Scientist: What is the target, and where does the binder sit?

Colleague: It is a LuxR family two-component transcriptional regulator from an unclassified Pseudonocardia. A 73-residue minibinder sits against a helical surface and a neighbouring loop. All structures and binding effects here are computed, not measured, and may be mistaken.

Scientist: The target sequence is MNQLRLALVDGNTLLRECLAELCDIEPDLRVIGQADGGPAAVALVRRDRPDVVLLDAETADGPVDVLHSLVTAPSAPRVVVLGVHGHTRAVRRLMAAGAHGYVSKRSTRAELLAVVRTVGARSDQVLLALPAIAVHRFGETPRGPLSPREVEVLDLVAQGLSNAQVGARLSICAGTVKRHLTNIYAKFGVHSRTNAINRAAALQIL

The starting binder is MSVEEIYAAFKEAKDLFKKGKDPKKGLEILKQLHKDAKRESKGDEIEYIFALEGIVDIWSKRLPIIEAEKANN

Predicted structure:
């Protein structure tokens, strides 16, 4: 039988088992291994040599580092990243690190399987299954009022991070984060963190 | 329902549907699990809810085929 050999890497055991069932139902797909994190994923790839790895974008080991380890292995699989949010900057970083595809966890089963099958067919194409609202922003330089750094700051703020937490994530001090936010408020014509988030959502920046 | 209870229910439904003689009950358990997961969701666990929805759709389409094959018994 000519089946694509899949490995699933996700720390969420229930989600990983559900995804395995979704894939194994298909006659052309077979889940040959599962791992809950980066070290186990590297070992699995070396041992079982899957054709395609489905990798959780929110792995605790850092998805970019795990992805890089997988795609530089001697029997490198093709890698499809599975994530909750399809923010264009995050997707670009994963593609630059060697991802062959990206699928939102909110995608339909059909969309997930199409990406897996296309990536597994070893085309020279990269395939992204993103919400339609996110597609127009992919690959563009910011044409809205915000700089790329301002978009990064606002994205983390929208996730509920404090200025100090944003600064830690971006390797800048909290005072610099505050300055970015002040510039964002001025550009949007708003006076608050909440209104900036709401404005960004309305403008489809986030 | 705890994550452990959700997982146990999922495994039971899968065994009934794929390995047991009662695939209709397996689907009913999965549908109830999906409904309960949606009702109890706090927004931060929605990924498996989407996966469960996909499995429910697949099994709903396959159940009539499985039952037609058993009826030839």

Does binding rise after A51→D, in the binder's third helix?

Colleague: No, it is predicted to fall. A51 rests against the target's C18, and with aspartate the binder has no reliable placement. Burying a charge there is probably costly.

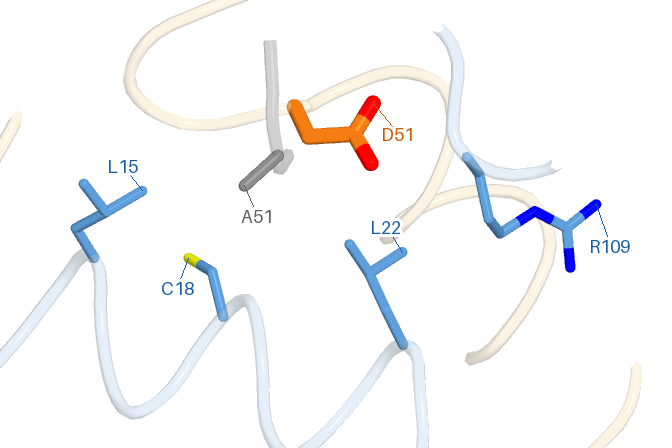
A51→D near target L15, C18, L22 and R109, with the old side chain gray, the new one orange and target residues blue. Throughout, dashed lines are the polar contacts of just the one model drawn; the discussion ignores those that don't recur across predictions.

Scientist: What does R62→F, further along that helix, do to binding?

Colleague: It weakens predicted binding. R62 donates a hydrogen bond to the backbone of target I25. Phenylalanine's ring cannot, which may be why the pose becomes uncertain.

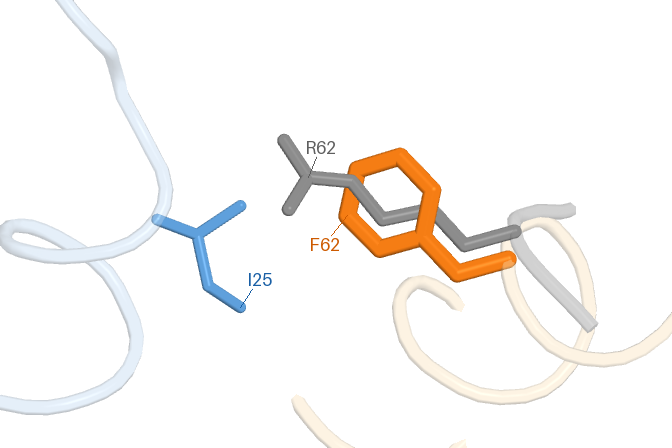
R62→F beside target I25.

Scientist: Imagine the running best with only F10→P, in the first helix. How would its affinity compare?

Colleague: Lower affinity is expected. F10 lies across target L14, E17 and C18. Proline removes that broad surface and tends to disrupt helices; either could explain why no convincing complex emerges.

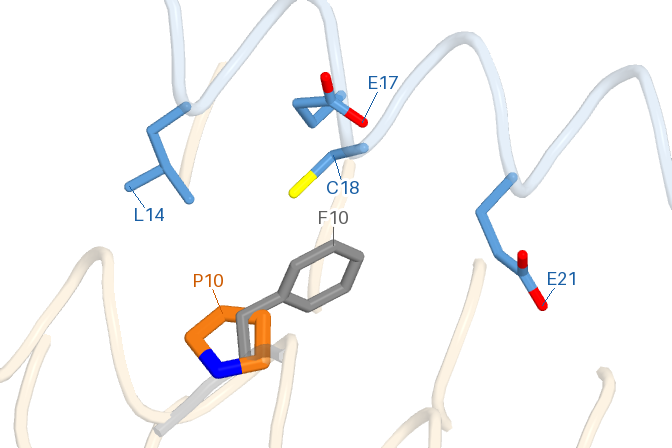
F10→P laid onto the earlier pose, with target L14, E17, C18 and E21.

Scientist: Does binding rise after L52→D, in the third helix?

Colleague: No, modelled binding falls. Like its neighbour A51, L52 touches target C18, and again aspartate leaves the placement unsettled. This patch seems to prefer nonpolar partners.

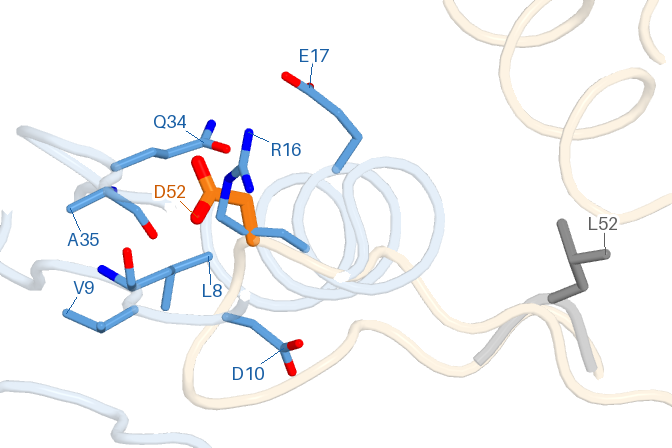
L52→D laid onto the earlier pose, with target residues including D10, R16 and E17.

Scientist: What does F50→S, in the same helix, do?

Colleague: It greatly strengthens predicted binding. F50 leans on target R106, whereas serine has no consistent contact. However, binder E47 now reaches R106, Y7 hydrogen-bonds to target E17, and V3 meets target L14, while A51 leaves C18. Perhaps the ring obstructs a better fit for other residues. This variant becomes the running best.

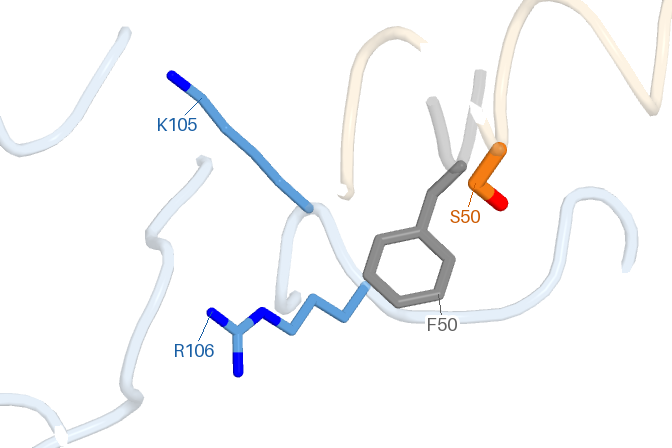
F50→S beside target K105 and R106.

Scientist: Suppose we keep S50 and make Y48→F nearby. How does affinity compare?

Colleague: It is predicted to be far lower. Y48 contacts target L14 and C18, and the variant finds no dependable pose. Only a hydroxyl is removed, and those contacts do not explain why it matters so much.

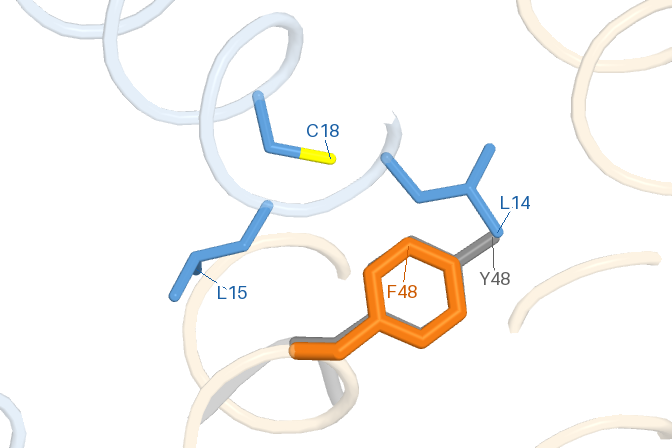
Y48→F with target L14, L15 and C18.

Scientist: Does binding rise after K18→E, in the binder's first helix?

Colleague: No, it falls sharply in the prediction. K18 forms a salt bridge with target E21. The replacement would put two negative charges together, a likely reason the binder's position becomes uncertain.

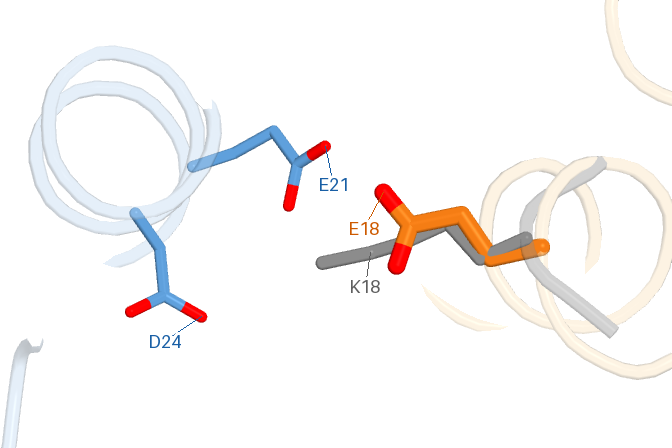
K18→E laid onto the earlier pose, with target E21 and D24.

Scientist: What does I58→R, in the third helix, do to binding?

Colleague: It weakens computed binding severely. I58 sits against target I25 and R109, and arginine yields no trustworthy pose. A longer, positive side chain may crowd the former or repel the latter.

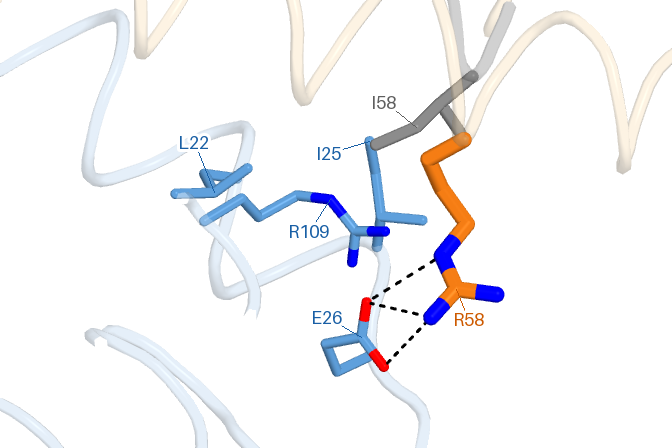
I58→R with target L22, I25, E26 and R109.

Scientist: Picture the running best with just E47→D, early in that helix. How would affinity compare?

Colleague: Much lower affinity is expected. E47 touches target L15, V84, K105 and R106, forming a salt bridge with the last. Aspartate keeps only L15: it has the same charge but, one carbon shorter, apparently lacks the reach. Nearby packing also rearranges, and binder V3 loses target L14.

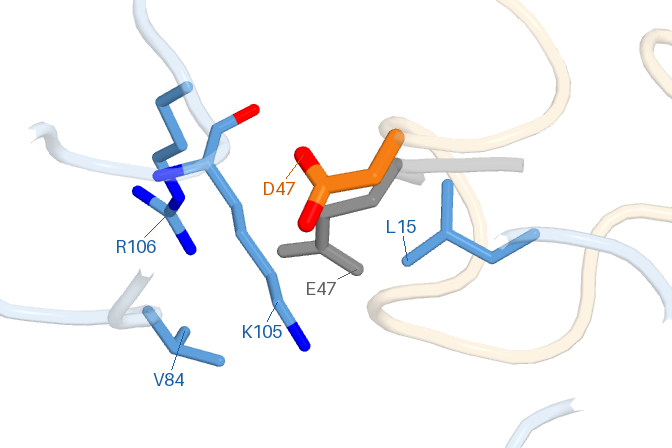
E47→D with target L15, V84, K105 and R106.

Scientist: Does binding rise after I55→Y, midway along the helix?

Colleague: No, the prediction is a steep fall. I55 nestles among target C18, E21 and L22. Tyrosine is probably too bulky for that space, and no clear binding arrangement emerges.

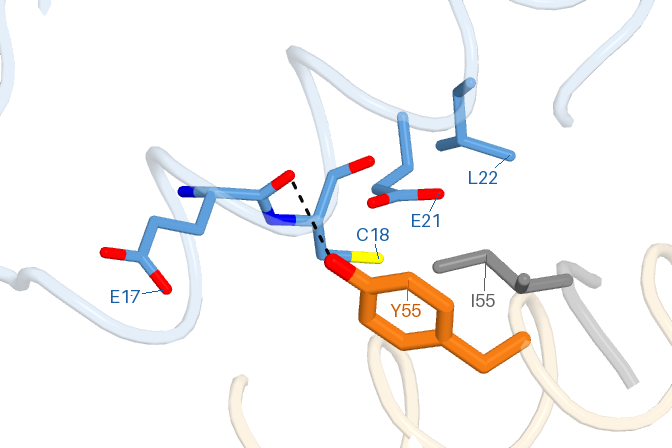
I55→Y with target E17, C18, E21 and L22.

Scientist: What does E47→L do to binding?

Colleague: It strengthens predicted binding greatly. The pose shifts, and position 47 trades its salt bridge for packing against target L19, L82 and L112. It still touches K105, and its backbone hydrogen-bonds to those of K105 and S107. Binder D44 takes over the bridge to R106, while I58 leaves target R109. Leucine seems to fill a hydrophobic pocket that suits neither acidic residue. It joins S50 in the running best.

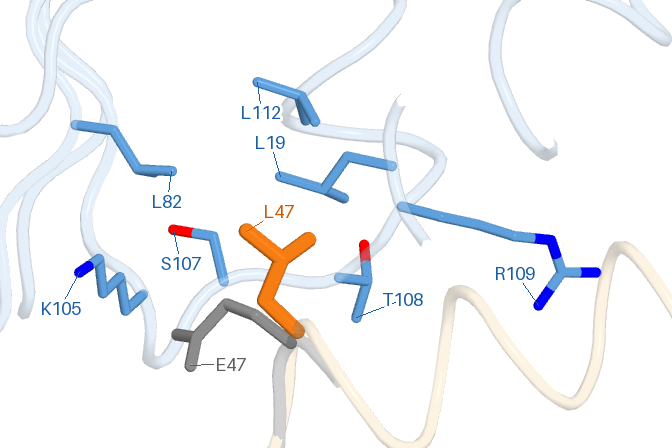
E47→L, the old binder laid onto the new pose, with target residues including L19, L82, K105 and L112.

Scientist: Imagine that design with L52→F. How would its affinity compare?

Colleague: The modelled affinity is far lower. Phenylalanine still touches target C18, but the binder loses the D44 bridge to R106, Y48's contact with C18 and A51's with L22. The larger ring may wedge the surfaces apart, so being nonpolar appears insufficient here.

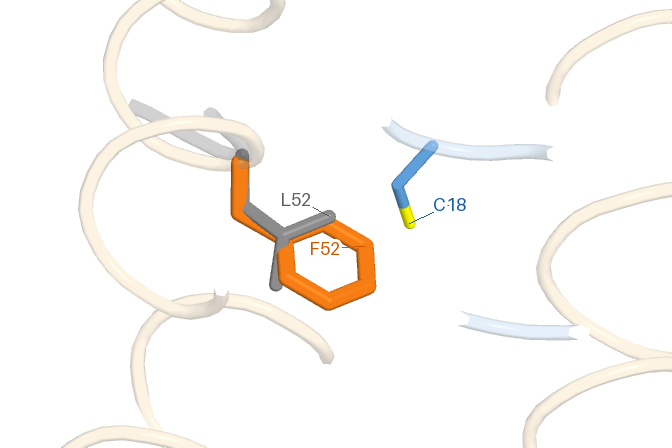
L52→F beside target C18.

Scientist: Does binding rise after K14→G, in the binder's first helix?

Colleague: No, it is predicted to stay about flat. K14's salt bridge to target E17 and its contact with E21 disappear, but binder K11 pairs with E17 instead, plausibly compensating. The running best keeps K14.

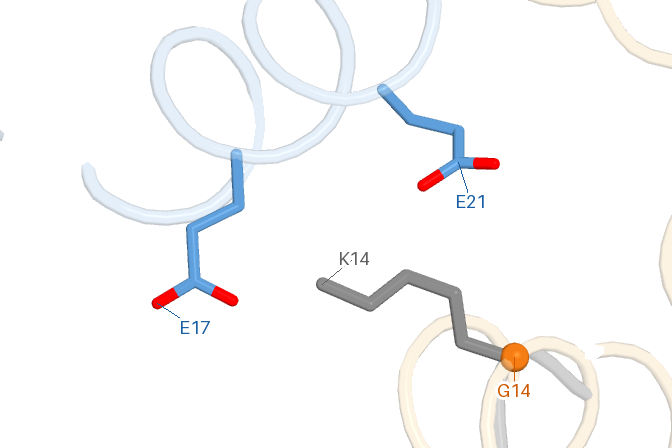
K14→G with target E17 and E21.

Scientist: What does I58→G do?

Colleague: It strengthens computed binding. Glycine only grazes target I25, which isoleucine packs against, and binder I55 picks up that contact. Binder K14, S50 and A51 each lose an interaction, so contacts alone do not explain the gain. Given the arginine step, less bulk may help, although that step uses the earlier pose. G58 is carried forward.

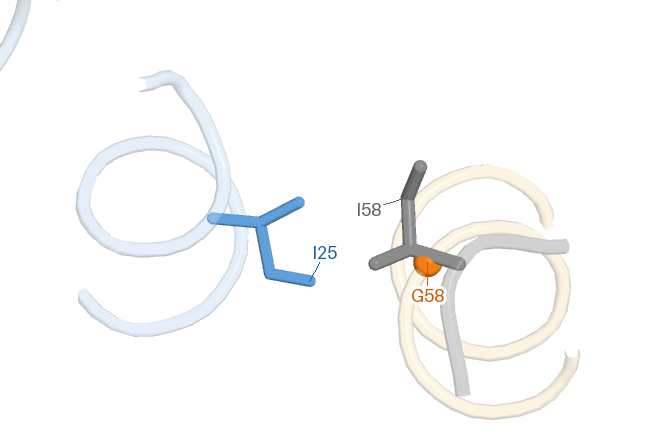
I58→G beside target I25.

Scientist: Suppose only D44→Q changes, in the loop before the third helix. How does affinity compare?

Colleague: Comparable affinity is expected. D44's salt bridge with target R106 gives way to a glancing contact from neutral glutamine, suggesting that the bridge adds little. The running best is unchanged.

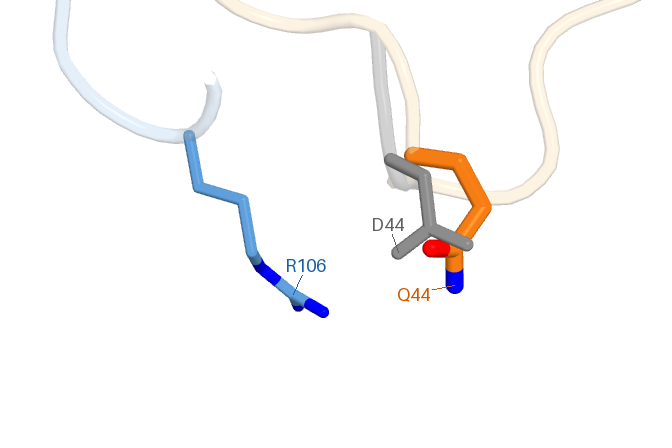
D44→Q beside target R106.

Scientist: Does binding rise after I46→L, near the start of the third helix?

Colleague: No, predicted binding holds roughly steady. Isoleucine lies against target R106 and T108, leucine against R106 and S107. These similar side chains seem to cover the loop equally well, and I46 stays.

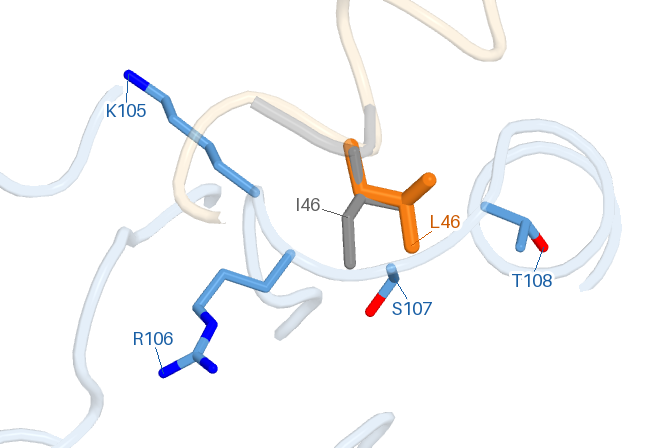
I46→L with target K105, R106, S107 and T108.

Scientist: Which design is best overall?

Colleague: The one combining F50→S, E47→L and I58→G, predicted to bind far better than the start. Its sequence is MSVEEIYAAFKEAKDLFKKGKDPKKGLEILKQLHKDAKRESKGDEILYISALEGIVDGWSKRLPIIEAEKANN

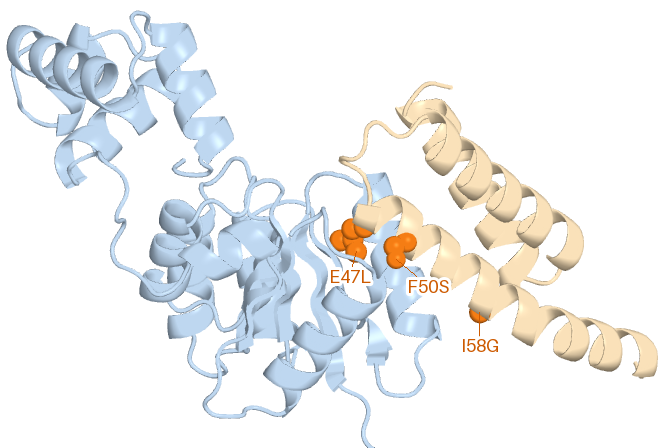
The final complex, with the target pale blue, the binder pale orange and side chains that differ from the start as orange spheres.

Scientist: So what does this target want from a binder?

Colleague: The predictions favor a closely fitted, largely nonpolar centre. That means leucine at binder position 47, reaching target L19, L82 and L112; F10 and Y48, hydroxyl included, over target L14 and C18; and I55 beside target C18 and L22. They also favor a positive residue at binder position 18, facing target E21, and small residues at 50 and 58. The salt bridges from binder K14 and D44 each appear dispensable, and position 46 accepts leucine or isoleucine.

They disfavor aspartate at 47, 51 or 52, aromatic rings at 52 or 55, proline at 10, a negative charge at 18 and arginine at 58. In the starting design, they also prefer hydrogen-bonding arginine to phenylalanine at 62.